Side-chain changes in a minibinder against a pentatricopeptide repeat protein

The starting design was a helical minibinder of 78 residues, modelled with its first and third helices lying against a pentatricopeptide repeat protein from rosids. The structures and effects described here came from a structural model and remain plausible but untested predictions.

Target sequence, possibly a single domain of the protein: MYGSCGLVHSAESVFNAVPAKGSLTWTAIIEAYGYNSLWQDAIKLFDEMISRKFTPNDFTFKVVLSICDQAGLTDDACRIFELMSKRYKVKISGEHYAIIIGLLNRSGRTTAAQRFIDMNNLSS

Starting binder sequence: QKKKAEEKYLDLLIAVAIVFPLKSPAKGESKKEAKERIKERKEALKQFKKDFPKNKKIQKVIDLILKLFDEFEKILNQ

Structure prediction before any mutation:
């Protein structure tokens, strides 16, 4: 782990040098930042990816939601889930729902968590 | 088009190269096995670089990836 700070810098140098960045390269650098606990910077990179009109894929959303989950970034997770479901119409999995519900509950927003469960028919 | 397919292949190659050190050693893999895999990837990258003799931007990216792998090898040697 402790050698990872140098690796992030080198990965960033590779990323910056790519002449025609694609969605996979963007996702890779976001994942590298998340692996090194640079969570808020990883979310900023995701937002930049979108602002530059690159399309996140299903794996991209798994990466950023996992980062939000680890970092306790509840508002970012909810925003990203809405982007995933409404703007990009990505197929939503149980893992995605579990992350949102868990973050809402851990942040003390249990009424919102129940409303989210009800809206998405996740009750058994 | 042919250029769009090449760009997509390069996107994948670069993405894999960026995350490779983060996911090594793989599950059940020794440091020795990871070092051998790094050697194989470095040789493949050097050969791939020769496939783009006129594209200095791609060559620069490959050189930076090789440098990244060199730094990762230093970590594995601890």
């Amino acid at each position: 782990m402790y050698g990872s700070c140098g690796l992030v810098h080198s990965a960033e140098s590779v990323f910056n040098a790519v002449p025609a960045k694609g969605s996979l390269t963007w996702t890779a650098i976001i994942e590298a930042y998340g692996y090194n606990s640079l969570w808020q910077d990883a979310i900023k990179l995701f937002d930049e990816m979108i602002s530059r009109k690159f399309t996140p894929n299903d794996f991209t959303f798994k990466v950023v939601l996992s980062i939000c989950d680890q970092a306790g970034l509840t508002d970012d997770a909810c925003r990203i889930f809405e982007l995933m479901s409404k703007r990009y119409k990505v197929k939503i999995s149980g893992e995605h729902y579990a992350i949102i519900i868990g973050l809402l509950n851990r942040s003390g927003r249990t009424t919102a968590a129940q409303r989210f469960i009800d809206m998405n028919n996740l009750s058994s | 088009q042919k250029k769009k397919a090449e760009e997509k292949y390069l996107d994948l190659l670069i993405a894999v190269a960026i995350v490779f050190p983060l996911k090594s050693p793989a599950k059940g893999e020794s440091k020795k096995e990871a070092k051998e895999r790094i050697k194989e990837r470095k040789e493949a990258l050097k050969q791939f670089k020769k496939d783009f003799p006129k594209n200095k931007k791609i060559q620069k990216v490959i050189d930076l990836i090789l440098k990244l792998f060199d730094e990762f090898e230093k970590i594995l040697n601890q």

On binder helix 1, D11 formed hydrogen bonds around target G22, L24 and T25, where a loop entered a helix. Binder I18, V19 and L22 covered a largely nonpolar surface that included target V14, A28, A32 and Y35. Binder helix 3 ran along the target from P19 to G3, making mostly hydrophobic contacts.

Step 1 made D11E in the starting design. Binder D11 had hydrogen-bonded to the backbone of target G22, L24 and T25 and to the T25 side chain. The model suggested that the change left affinity far lower than before. No reliable pose emerged, possibly because the extra methylene pushed the carboxylate out of a closely fitting site in this version of the binder.

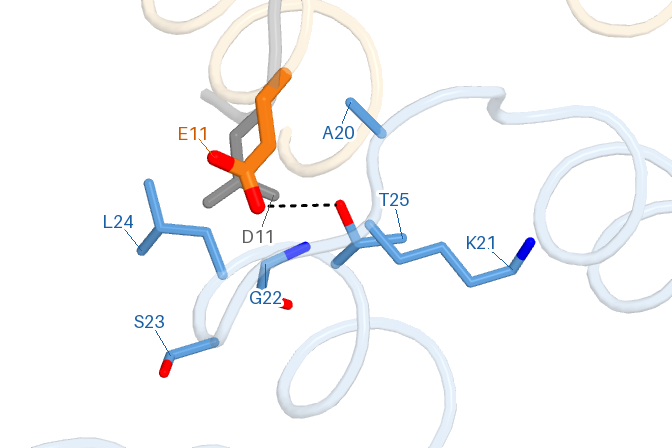
D11E near target G22, L24 and T25, with the old side chain in gray, the new one in orange and target residues in blue. The close-ups each come from a single predicted structure, whose polar contacts are dashed; the text goes by what most predictions agree on, which may be fewer bonds.

Step 2 made L22H, replacing a leucine that lay against target A32 and Y35. The change was predicted to help binding, and the variant became the current lead. Histidine kept both packing partners and added a hydrogen bond to target N36. Its ring probably suited a spot where nonpolar surface met a polar side chain.

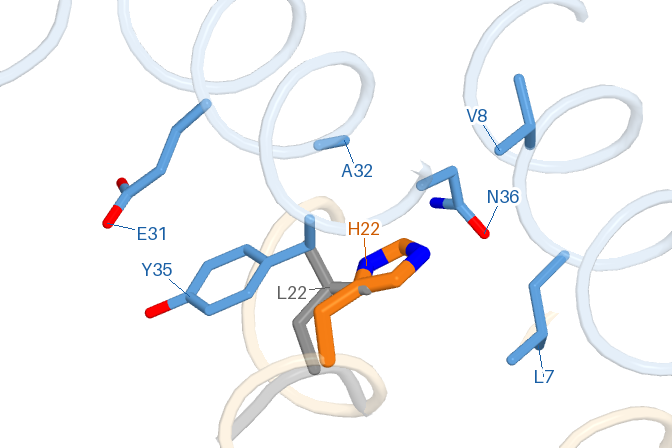
L22H beside target A32, Y35 and N36.

Step 3 combined I18W/I75K. Binder I18 had nestled among target V14, F15, A28 and I29, while I75 had touched target G3 and L7. Against the current lead, predicted binding was judged far worse. The binder could not be placed with confidence. Tryptophan may have overfilled the pocket, or lysine may have suited its nonpolar neighbors poorly, but the two effects were not separated.

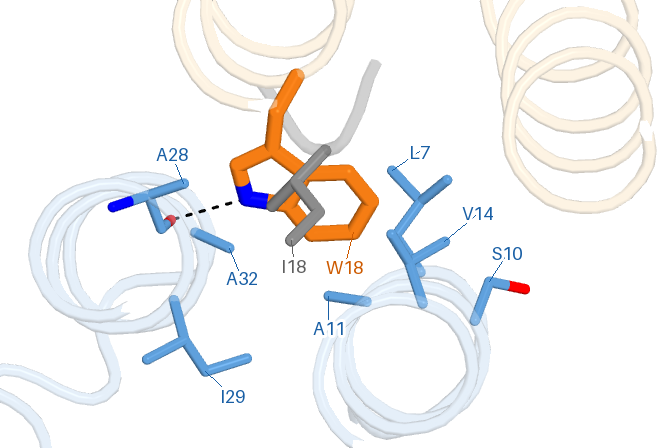
I18W among target V14, A28, I29 and A32.

Step 4 introduced H22Q/L64F. Binder H22 had contacted target A32, Y35 and N36, and L64 on helix 3 had rested on target S13 and V14. The model put affinity far below that of the current lead and gave no dependable arrangement of the complex. Either losing the histidine ring or adding the bulk of phenylalanine could have been responsible.

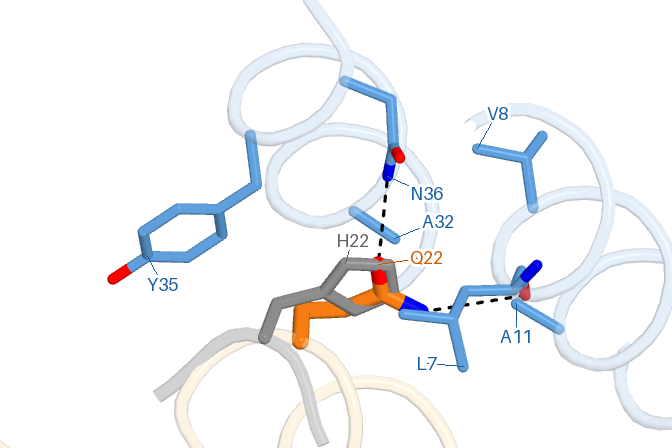
H22Q near target A32, Y35 and N36.

Step 5 made L12I/I14L on helix 1, where L12 had touched target L24 and I14 had touched target V18. The pair was predicted to hurt binding severely. No convincing pose remained to explain why. Both changes preserved size and hydrophobicity, so side-chain branching may have mattered at one or both sites.

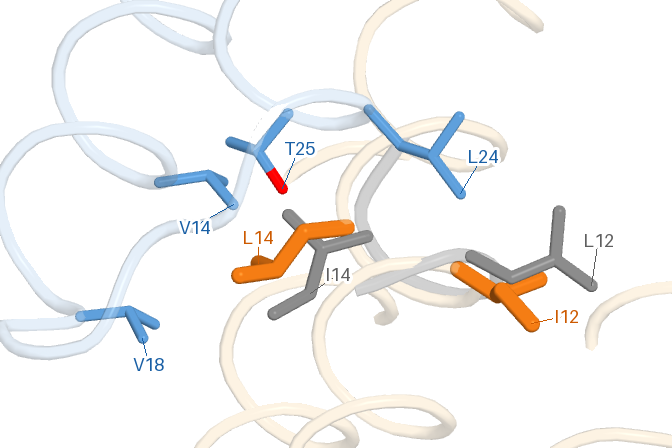
L12I and I14L with target V14, V18, L24 and T25.

Step 6 applied D11E to the L22H lead, whose aspartate bonded to target G22, L24 and T25. Modelled binding was judged far worse than the lead's. Glutamate reached the G22 backbone but lost the hydrogen bonds to L24 and T25, while binder L68 gained a contact with target A11. In this background, the shorter acid apparently fitted the site better.

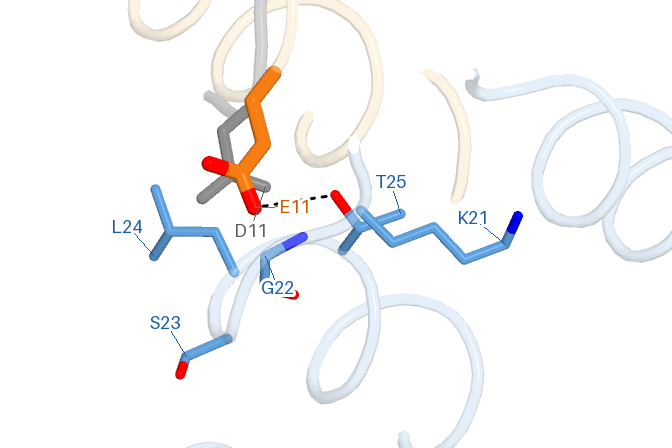
D11E alongside target G22, S23, L24 and T25.

Step 7 made K57I on helix 3, where lysine had only grazed target P19. The model suggested that affinity stayed about where it was, and the change was not kept. Isoleucine settled against P19, and contacts shifted around binder I14 and I18. Closer packing at this edge of the interface seemed to offer little.

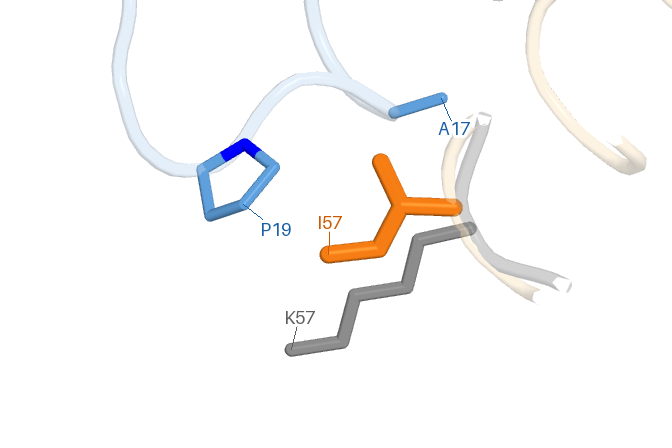
K57I next to target A17 and P19.

Step 8 made D11Q, replacing the aspartate bonded to target G22, L24 and T25 with a longer, neutral amide. The change was computed to hurt binding greatly. The model found no trustworthy pose. Backbone NH groups at the start of a helix generally favor a negatively charged acceptor, so lost charge may have compounded the added length.

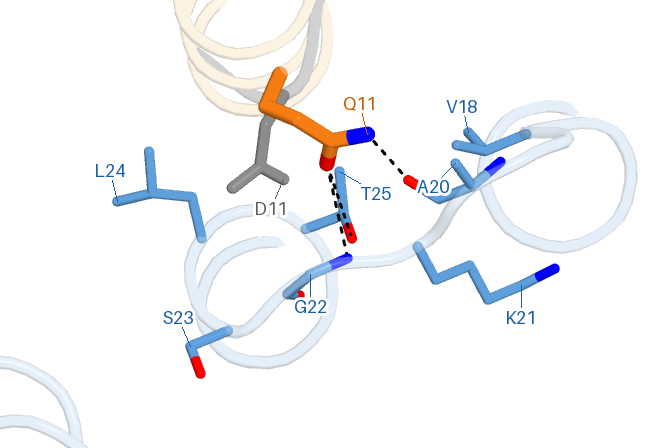
D11Q near target G22, L24 and T25.

Step 9 made I75T near the end of helix 3, where isoleucine had covered target G3 and L7. Predicted binding was judged roughly equivalent to that of the current lead, which was retained. Threonine kept only a faint contact with L7, suggesting that packing at this position contributed little.

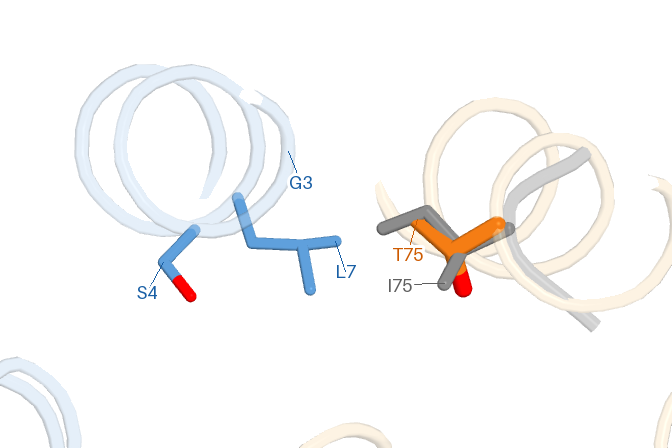
I75T with target G3, S4 and L7.

Step 10 made P25L on helix 1, at a proline with no consistent target contact. The model suggested higher affinity than before, and L22H/P25L became the current lead. Leucine merely brushed target S4 and L7, but its neighbors shifted. Binder V19 traded target A28 for Y35, binder A26 also reached Y35, and binder H22 gained target V8. Removing proline's backbone constraint may have let this segment seat better.

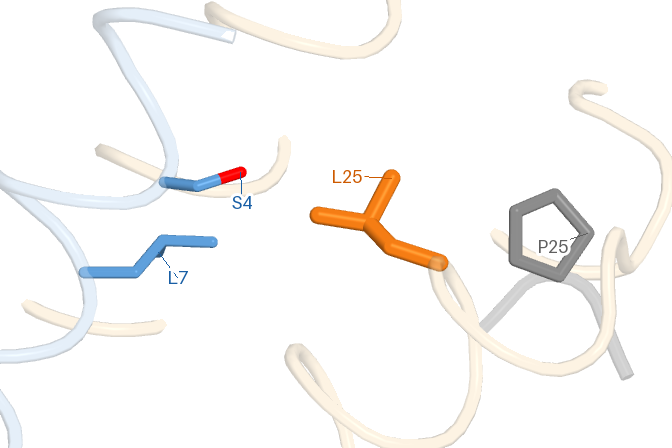
P25L near target S4 and L7, with the old binder superimposed on the new pose.

Step 11 combined L25T/V61W. Binder L25 had lightly touched target S4 and L7, and V61 on helix 3 had sat against target A17 and V18. The pair was predicted to hurt binding badly. Threonine made no lasting contact, while tryptophan spread across target V18, P19 and A20. Binder L64 and I65 both lost target V14, which binder L68 picked up. The large ring may have displaced helix 3, although a cost from L25T could not be excluded.

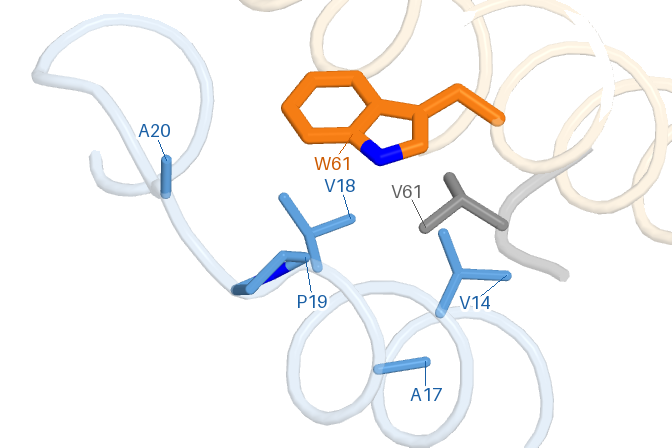
V61W beside target A17, V18, P19 and A20.

Step 12 introduced H22L/I65V. Binder H22 had touched target L7, V8, A32 and Y35 and bonded to N36, while binder I65 had met target V14. Computed binding was judged about equal to the current lead's, and neither change was kept. Leucine lost Y35 and N36, and valine still reached V14. The N36 bond thus appeared dispensable with P25L present, unless I65V offset its loss.

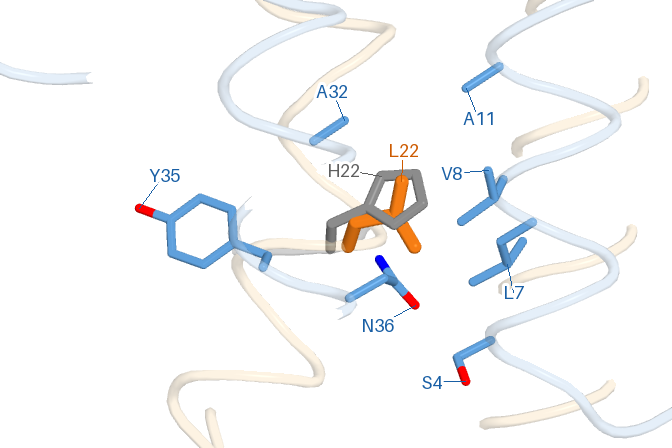
H22L among target L7, V8, A32, Y35 and N36.

Step 13 placed D11E in the L22H/P25L lead, where aspartate still bonded to target G22, L24 and T25. The model left affinity about where it was, and the lead stood. Glutamate touched all three residues but hydrogen-bonded only to the G22 backbone. A similar loss had accompanied a large penalty in step 6, so better seating after P25L may have reduced the binder's reliance on this site.

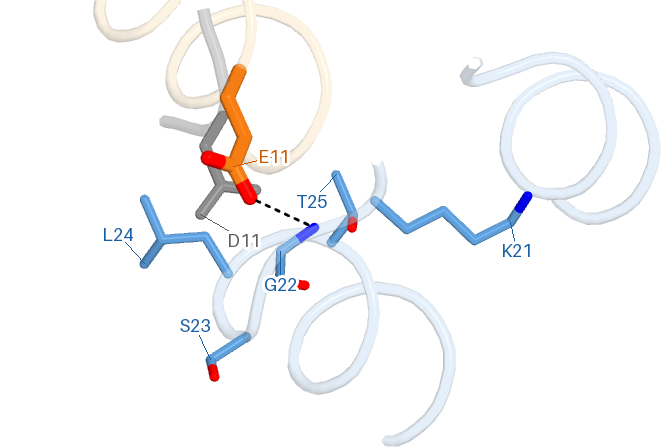
D11E against target G22, L24 and T25.

Step 14 made K57A, shortening a lysine that lay on target P19. The change was predicted to be neutral for binding and was not carried forward. Alanine still touched P19. Together with K57I, this implied that neither charge nor length mattered much here.

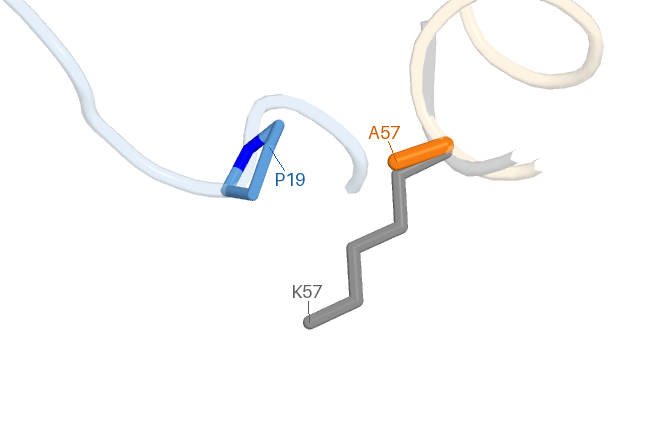
K57A beside target P19.

Step 15 made L68W on helix 3, where leucine had rested against target L7 and S10. Compared with the current lead, predicted binding was far worse. Tryptophan kept those partners and added target A11 and V14, but binder V61 moved from target A17 and V18 to P19, and binder L64 lost target V14. The ring probably wedged the helix out of position, gaining contacts at its neighbors' expense.

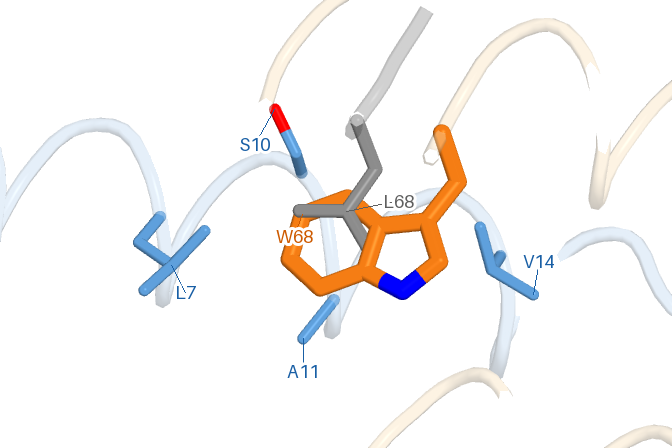
L68W with target L7, S10, A11 and V14.

Step 16 combined I18V/E71K. Binder I18 had filled the space among target V14, F15, A28 and I29, and binder E71 had hydrogen-bonded to target S10. The model suggested lower affinity than before. Valine no longer reached F15, whereas lysine kept a bond to S10. An underfilled pocket was a plausible cause, though the charge reversal may also have contributed.

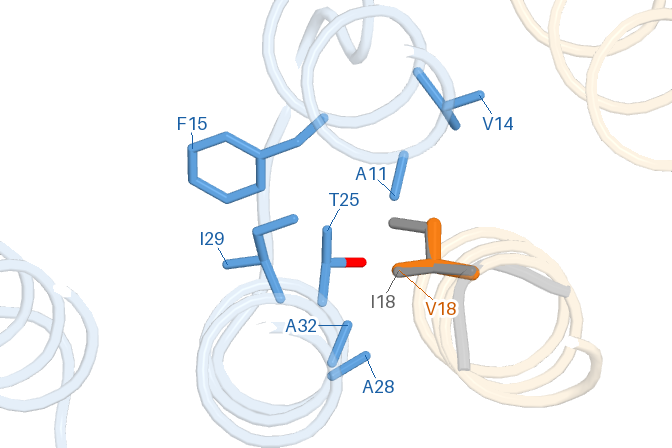
I18V among target V14, F15, A28 and I29.

Step 17 made V19F on helix 1, where valine had contacted target E31 and Y35. The change was predicted to hurt binding sharply. Phenylalanine touched the same residues, but binder H22 lost target V8 and binder K23 lost target Y35. The larger side chain may have held this part of the helix away from the target.

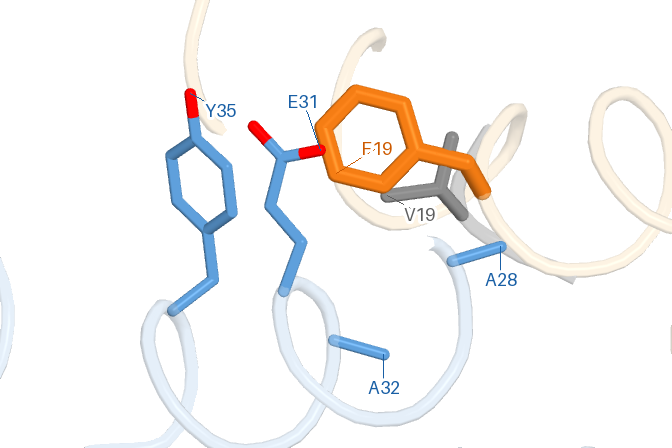
V19F near target A28, E31, A32 and Y35.

Step 18 combined D11E/R41I. Binder D11 had bonded to target G22, L24 and T25, while R41 on helix 2 had no persistent target contact. Modelled binding was judged better, and the variant became the current lead. Glutamate bonded to the G22 backbone and touched L24, I41 stayed off the interface, and binder I14 lost target V18. These contacts did not explain the gain. Because D11E alone had been neutral in the same background, R41I probably contributed, by itself or together with glutamate, perhaps through the binder's own fold.

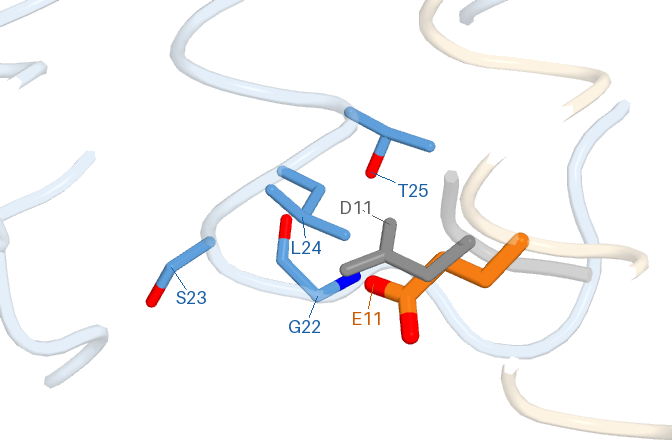
D11E next to target G22, S23, L24 and T25.

Step 19 made E43K/D51K, reversing two charges on helix 2 that had no regular contact with the target. The model suggested that affinity remained about where it was, and the pair was not kept. Neither lysine engaged the target, which likely explained the indifference.

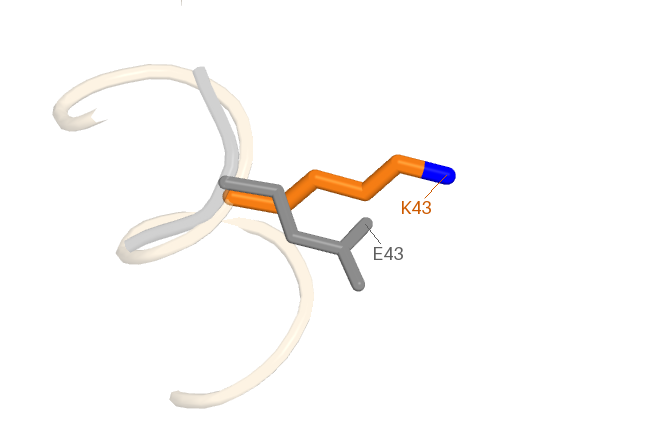
E43K, with no target residue near enough to be drawn.

The best design overall came from step 18 and carried D11E/L22H/P25L/R41I. It was predicted to bind far better than the starting design, and its interface was modelled with confidence.

Final binder sequence: QKKKAEEKYLELLIAVAIVFPHKSLAKGESKKEAKERIKEIKEALKQFKKDFPKNKKIQKVIDLILKLFDEFEKILNQ

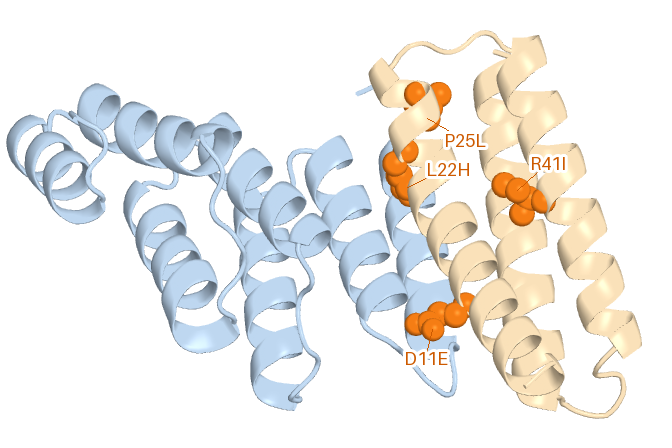
The final complex, with the target in pale blue, the binder in pale orange and side chains that differ from the start as orange spheres.

Taken together, the predictions favored a closely fitted, mostly aliphatic face on binder helices 1 and 3. On helix 1, this meant isoleucine at position 18 in the pocket of target V14, F15, A28 and I29, and a compact valine at 19 beside target Y35. Histidine at 22 could both pack and bond to target N36, though leucine was tolerated in a later paired change, and leucine was preferred to proline at 25. Position 11 favored an acid facing the target backbone near G22, with aspartate tolerated throughout and glutamate only once P25L was present. Isoleucine at 41, away from the interface, was favored alongside that glutamate.

On binder helix 3, the predictions favored moderately sized hydrophobic residues at 61, 64, 65 and 68, following the target helix from L7 to V18. Binder positions 57 and 75 were forgiving, as were 43 and 51 on helix 2. The changes to avoid were glutamine at 11, the paired isomer swap at 12 and 14, and above all large aromatic residues within the fitted face. These sharply lowered predicted binding on their own at 19 and 68, and appeared in similarly unfavorable pairs at 18, 61 and 64.